Shaping an antibody against SH3 domain-binding glutamic acid-rich-like protein

A lysine projects from a helix of SH3 domain-binding glutamic acid-rich-like protein, our target, and meets acidic and hydrophobic side chains of an antibody Fv. All structures and outcomes here are computed predictions, and none comes from an assay.

The target's sequence is: MVIKVYFSSVTGIPEVNSRQKLLYSILETKQIKYAIVDVSQDSNKDEKEYMIKYATQSGGTKSQPNPEVPFTPQIFNDGVYCGDYNSFEVANELGTLKEFLKING

The starting Fv is: VH: QVQLVQSGAEVKKPGASVKVSCKASGYTFTRHFIGWFRQAPGQGLEWIGDILVKANLINYNEIFKGKATMTADTSTNTAYMELSSLRSEDTAVYYCSRLDLGLYYDYWGQGTLVTVSS VL: DIQMTQRPDSLSASVGDRVTMSCKSSQSLYYSDYGKNLLTWYQQKPGQPPKLLIYWASTRASGVPDRFSGSGSGTDFTFTISSLQPEDIATYYCQNLLDNPETFGQGTKVEIK

The predicted pose of the binder on its target:
Amino acid sequence: MVIKVYFSSVTGIPEVNSRQKLLYSILETKQIKYAIVDVSQDSNKDEKEYMIKYATQSGGTKSQPNPEVPFTPQIFNDGVYCGDYNSFEVANELGTLKEFLKING
Amino acid sequence: QVQLVQSGAEVKKPGASVKVSCKASGYTFTRHFIGWFRQAPGQGLEWIGDILVKANLINYNEIFKGKATMTADTSTNTAYMELSSLRSEDTAVYYCSRLDLGLYYDYWGQGTLVTVSS
Amino acid sequence: DIQMTQRPDSLSASVGDRVTMSCKSSQSLYYSDYGKNLLTWYQQKPGQPPKLLIYWASTRASGVPDRFSGSGSGTDFTFTISSLQPEDIATYYCQNLLDNPETFGQGTKVEIK
Repeated sequence: MVIKVYFSSVTGIPEVNSRQKLLYSILETKQIKYAIVDVSQDSNKDEKEYMIKYATQSGGTKSQPNPEVPFTPQIFNDGVYCGDYNSFEVANELGTLKEFLKING
Repeated sequence: QVQLVQSGAEVKKPGASVKVSCKASGYTFTRHFIGWFRQAPGQGLEWIGDILVKANLINYNEIFKGKATMTADTSTNTAYMELSSLRSEDTAVYYCSRLDLGLYYDYWGQGTLVTVSS
Repeated sequence: DIQMTQRPDSLSASVGDRVTMSCKSSQSLYYSDYGKNLLTWYQQKPGQPPKLLIYWASTRASGVPDRFSGSGSGTDFTFTISSLQPEDIATYYCQNLLDNPETFGQGTKVEIK
């Protein structure tokens, strides 16, 4: 089981930087193991294309609610899409994060 | 108590490199970003970037990309920032600081003066 | 990039005076998913690192005296020292924590008359 978080270290979109940091803070606090892919790196072009193809939730923000390409962060487990930051946050607030991350299989 | 201790002042010639260290104690080093900042003499503060050590997650201010390189060593709880191709305008005090999980910089290193002169 | 503008650049006041300074951002710093304005205020004395005073625009950091306060939301923020003390001579900075680059204002220098 490998939780994989797609993120970008180069963002021009308000709120995305803070979302990414808050997501990592939550994962660390809950001691969830994860791997990270920086989609802004040329070496991760194939990973970025995978994220774009299978991330069905937009990750929209108030400033850009309907992006043409999914905003980071996007979360997968063993290649299976879990959701965007908004879905992650809701699952965390409701205490259903393991179900969201598909840990219990 | 949280403490960040930086390496001592450096004097460098143009074209050289410098590596500043920031040793952390009093908290779980790998759970927090470490931010790096610059303050030229008589000037304000600039954010250089940050690093989350556990994930090797590194964010750079675009203007420092290629100039600054951030790394860390979990065995010594030490963050590093290397500046390359130094110029006289790189003369500044460099700070490290811990980002709290609530997203604010709560503890700061004492600063490292880097002087670049020919 | 989010631009941070502080006013005034400097001020002079007497001990006991109420001191107010502003910080304006070019974009809203309100992060709705977190419910916070990601704006911090620092005090910096000569030869020292910045010291955190206020985070989330209005929350006083631990150990910071009650005379320091912050207010505002969105793009307009205010920092207040209710009764200026001699030890408050410093430069005060605001910082954007919402987006990369996490920019600072140019600072407001506070002096005693």

Numbering runs sequentially along each chain. Antibody residues carry VH or VL, and the rest belong to the target. Our lysine, Lys21, forms salt bridges with VH Asp50 and VL Glu102. Each step mutates the incumbent, the best design so far, and is judged against it.

VH Leu57, in CDR-H2, rests against Phe7 and Tyr24. What would you expect L57K to do to binding? Probably weaken it. The variant has no dependable modelled placement, perhaps because a charged side chain suits this aromatic patch poorly.

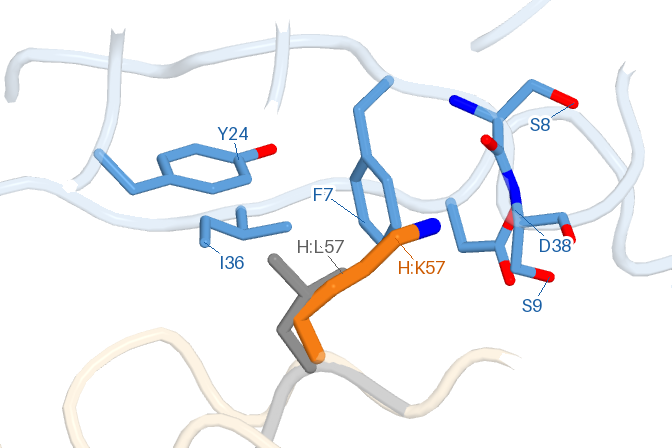
VH L57K is overlaid on the earlier pose near Phe7, Tyr24 and Ile36, with the old side chain gray, the new one orange and target residues blue. Dashes in these pictures mark polar contacts in a single prediction; the discussion ignores those that don't recur across predictions.

What does VH L57N, at that same aromatic contact, do to predicted affinity? It lowers it. Again the docking is uncertain. Asparagine is neutral, so the trouble may be the loss of hydrophobic surface rather than charge alone.

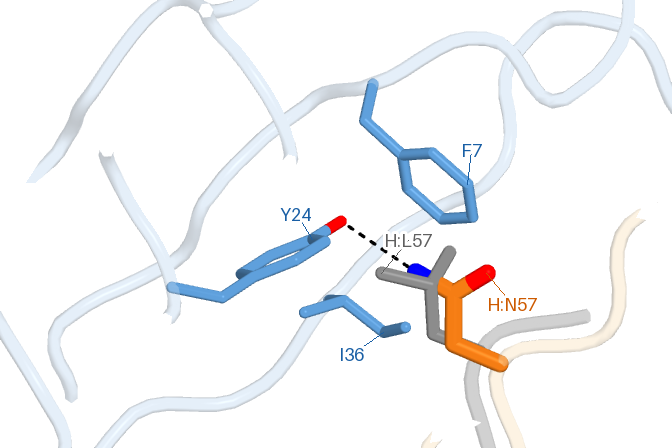
VH L57N is shown with Phe7, Tyr24 and Ile36.

Could VH L57P weaken the interaction there? Unlikely; it should stay similar. Proline keeps both aromatic contacts, suggesting that nonpolar character matters more than leucine's exact shape. Elsewhere, VL Asp33 comes near the like-charged Glu15. The starting design remains the incumbent.

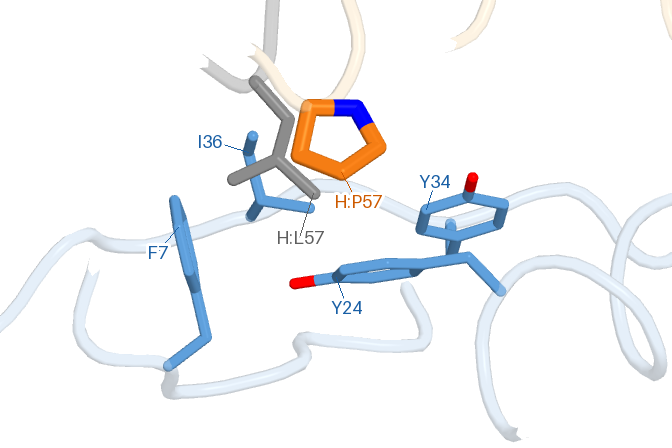
VH L57P is shown with Phe7, Tyr24, Tyr34 and Ile36.

VL Tyr31, in CDR-L1, lies against Glu15 and Arg19. How would you expect Y31L to affect binding? It probably strengthens it, and we carry it forward. Leucine keeps the Glu15 contact, though VH Ala55 loses touch with Ile36. A smaller hydrophobic side chain may fit more comfortably, but the contacts show no obvious gain.

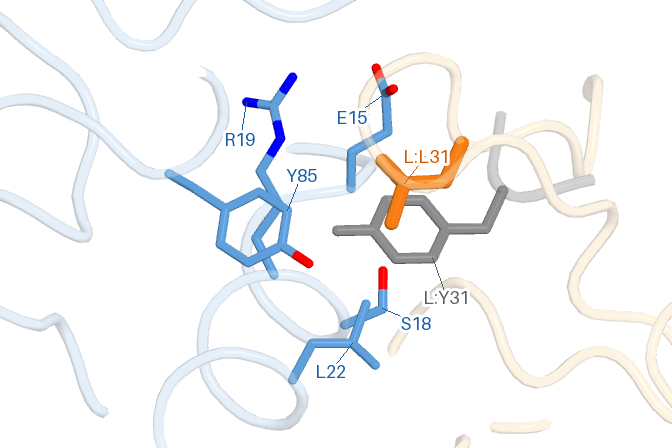
VL Y31L is shown with Glu15, Ser18, Arg19 and Leu22.

VH Leu103, in CDR-H3, nestles against Ser18, Lys21 and Leu22. What does L103Q do to affinity? The prediction is that it falls. Glutamine only grazes Leu22, and VH Leu101 leaves Ser25, although VH Phe33 gains Tyr24. A polar amide is presumably a poor cover for this stretch of helix.

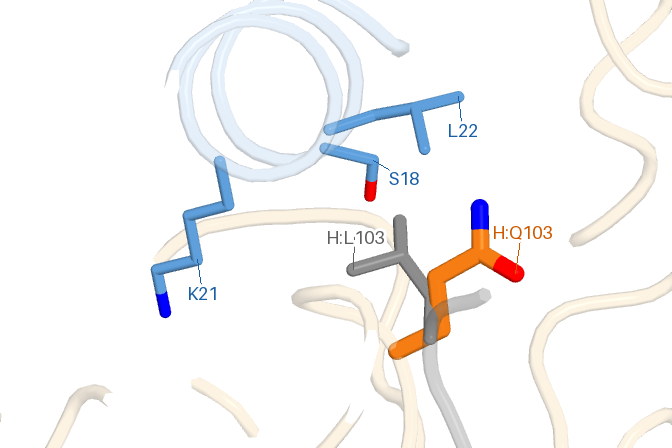
VH L103Q is shown with Ser18, Lys21 and Leu22.

VH Lys54 forms a salt bridge with Glu28, VL Tyr30 has no stable contact, and the VL Leu98 backbone hydrogen-bonds to Ser18. Could VH K54R with VL Y30F and L98E weaken the interaction? Probably not; it should hold steady, so the incumbent stays. The arginine keeps the bridge and reaches the Ile32 backbone, the phenylalanine brushes Glu15, and the glutamate hydrogen-bonds to Ser18 and the Glu15 backbone. These bonds may merely repay the cost of shedding water.

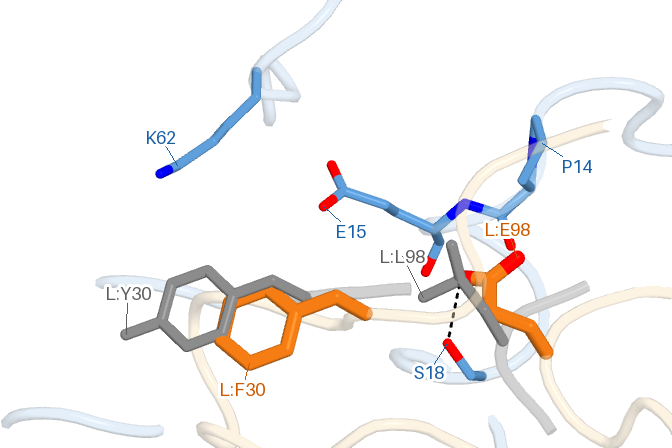
VL L98E and Y30F are shown with Pro14, Glu15 and Ser18.

What would you expect from VH K54R alone, replacing that lysine beside Glu28? Probably no change in binding, and it is not kept. Arginine preserves the salt bridge and leans on Glu28, so either positive side chain seems to serve.

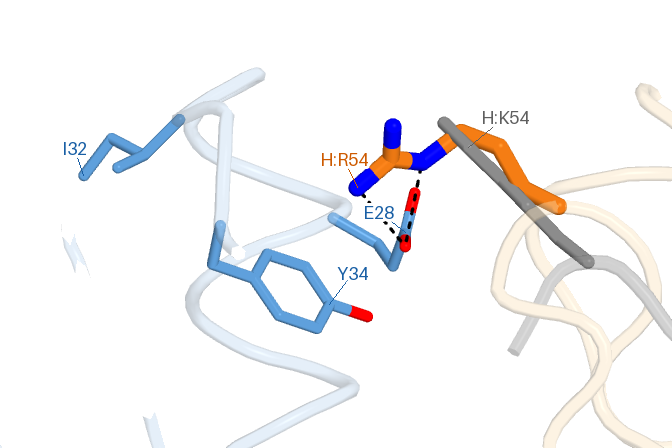
VH K54R is shown with Glu28, Ile32 and Tyr34.

VH Leu101 touches Ser25, VH Leu103 covers Ser18, Lys21 and Leu22, and VL Leu98 offers its backbone to Ser18. What do VH L101Q and L103R with VL L98G do to predicted affinity? They lower it sharply. No reliable arrangement emerges. Arginine near Lys21 is a plausible culprit, given how glutamine fared there, but we cannot separate the mutations.

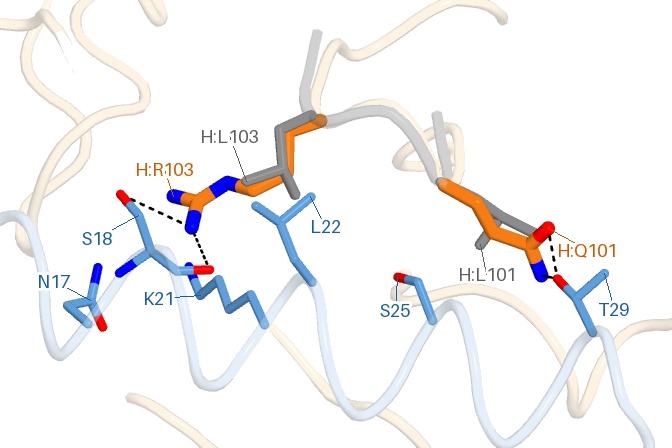
VH L103R and L101Q are shown with Ser18, Lys21, Leu22 and Ser25.

VH Ile58 makes no lasting target contact, while VH Leu101 sits on Ser25. Could I58T with L101P weaken the interaction? Unlikely; it should strengthen it, and both join the incumbent. The threonine stays clear of the target, and the proline skims Leu22, Ser25 and Thr29. Proline may stiffen CDR-H3 usefully, though this step cannot apportion credit.

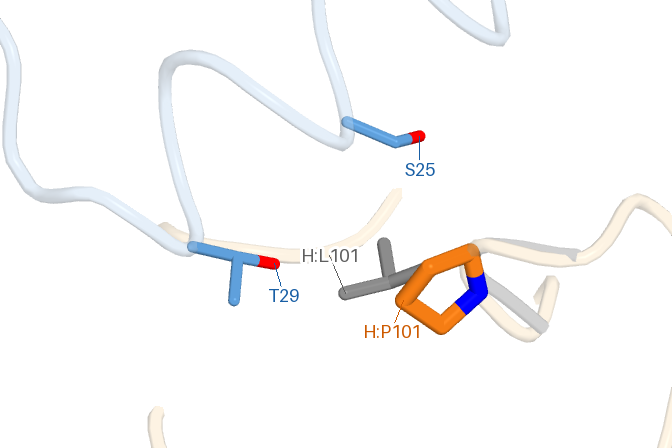
VH L101P is shown with Ser25 and Thr29.

VL Tyr30 has no firm partner, and VL Leu31 now meets Glu15 and Arg19. What might Y30R with L31N do to binding? Probably weaken it. The arginine scarcely reaches Glu15, the asparagine hydrogen-bonds to Ser18, and the VL Ser32 backbone bonds to Glu15. Those polar links may not replace the leucine's packing, although either mutation could be responsible.

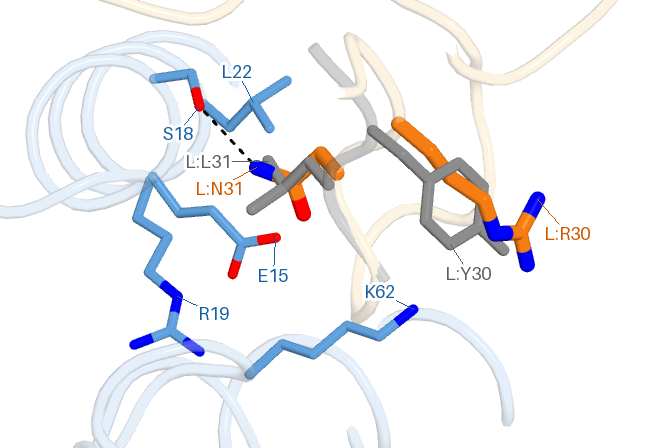
VL L31N and Y30R are shown with Glu15, Ser18 and Arg19.

VH Phe33 presses on Lys21, VH Leu52 on Tyr24, and VH Leu57 on Phe7, Tyr24 and Ile36. What do F33N, L52I and L57I together do to affinity? They are predicted to cut it greatly. Both isoleucines keep their contacts, but the asparagine disengages, and VH Arg31 no longer rests on Glu28. Losing the ring against Lys21 is the natural suspect, though no variant tests it alone.

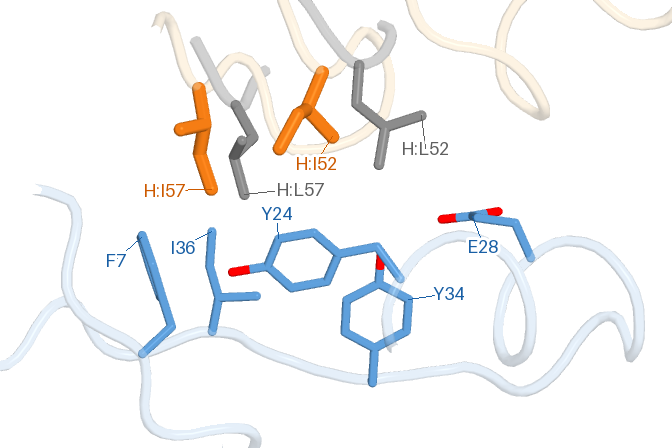
VH L57I and L52I are shown with Phe7, Tyr24 and Ile36.

VH Asn59 lightly touches Asn17 and Lys21, and VL Asp99, in CDR-L3, rests on Pro14. Could VH N59E with VL D99P weaken the interaction? Yes, and probably by a lot. The glutamate forms a salt bridge with Lys21, and the proline contacts Asn17, Ser18 and Lys21, but the VL Leu98 backbone bond to Ser18 disappears. Proline may distort the loop, or another acid may crowd those already around Lys21.

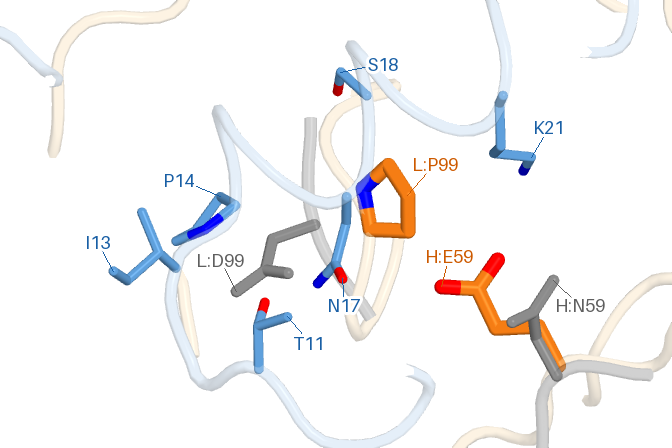
VL D99P and VH N59E are shown with Pro14, Asn17, Ser18 and Lys21.

VH Thr28 and VH Tyr104 have no settled target contacts, while VL Tyr34 lies on Leu22. What would you expect of VH T28S and Y104F with VL Y34N? Probably stronger binding, and we keep all three. The VH replacements stay off the target, the asparagine grazes Leu22 and Glu89, and VL Asp33 settles against Arg19. A smaller neighbor may give that aspartate room, but the credit belongs to the set.

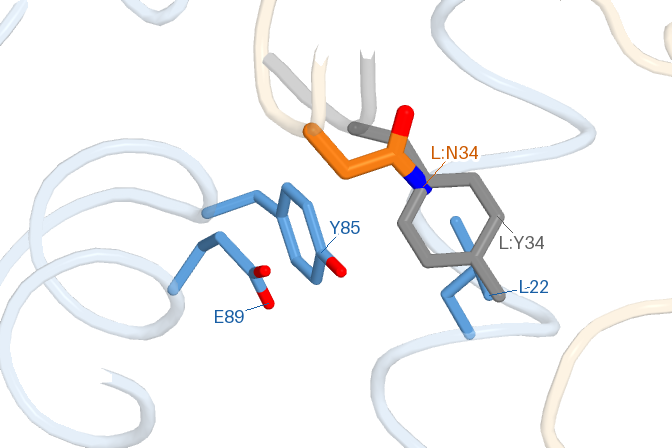
VL Y34N is shown with Leu22, Tyr85 and Glu89.

VH Pro101 sits against Ser25. What does the reversal P101L do to predicted affinity? It lowers it, so proline stays. Leucine touches Ser25 as well, which points toward loop shape as the explanation. This supports proline's part in the earlier paired gain.

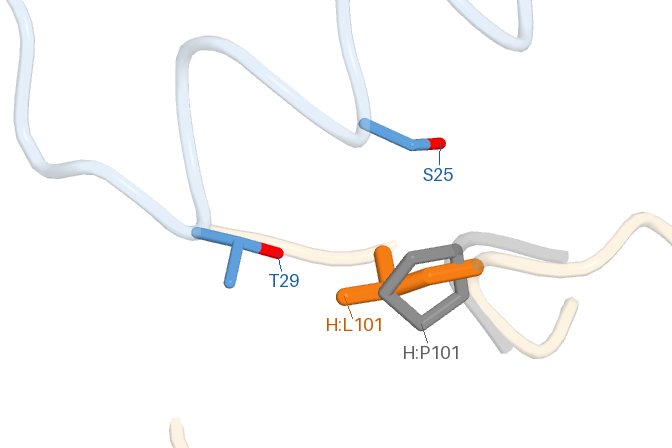
VH P101L is shown with Ser25 and Thr29.

VL Gly35, in CDR-L1, makes no sustained contact with the target. Could G35N weaken the interaction? Unlikely; it should strengthen it, and it is kept. The new side chain also stays off the target, but neighboring VL Asn34 now hydrogen-bonds to Tyr85 and Glu89, while VL Asp33 loses its packing on Arg19. Replacing flexible glycine may steady the loop in a helpful shape.

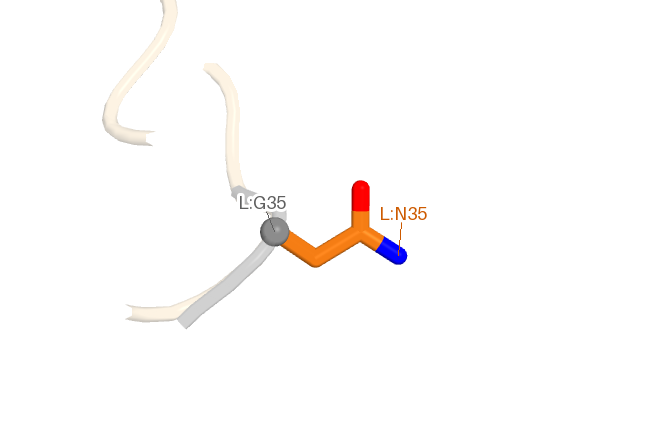
VL G35N is shown with no target residue near enough to draw.

This incumbent is the best design overall, with a confidently modelled interface and far stronger predicted binding than the start. It carries VH T28S, I58T, L101P and Y104F, and VL Y31L, Y34N and G35N.

Its sequence is: VH: QVQLVQSGAEVKKPGASVKVSCKASGYSFTRHFIGWFRQAPGQGLEWIGDILVKANLTNYNEIFKGKATMTADTSTNTAYMELSSLRSEDTAVYYCSRLDPGLFYDYWGQGTLVTVSS VL: DIQMTQRPDSLSASVGDRVTMSCKSSQSLYLSDNNKNLLTWYQQKPGQPPKLLIYWASTRASGVPDRFSGSGSGTDFTFTISSLQPEDIATYYCQNLLDNPETFGQGTKVEIK

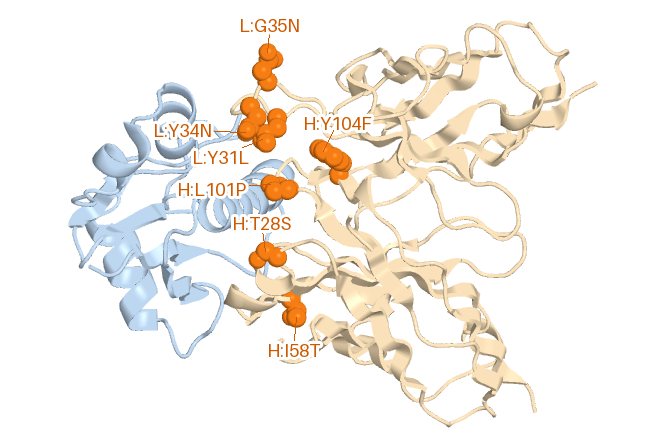
The final complex has the target in pale blue, the Fv in pale orange and the changed side chains as orange spheres.

So what does this target want? The predictions favor hydrophobic cover along its helix: VH Leu103 over Ser18, Lys21 and Leu22, and probably the VH Phe33 ring against Lys21 and Tyr24. They favor nonpolar side chains at VH 57, facing Phe7 and Tyr24, and leucine at VL 31 beside Glu15. The best model also pairs Lys21 with VH Asp50 and VL Glu102, Arg19 with VL Asp33, and Glu28 with VH Arg31, although no step tests these antibody residues.

The predictions also reward residues that may shape the loops: VH Pro101, and VL Asn35 next to VL Asn34, which bonds to Tyr85 and Glu89. They argue against polar replacements at VH 57 and VH 103, against risking the VL Leu98 backbone bond to Ser18, and against assuming that an added salt bridge or hydrogen bond makes a better design.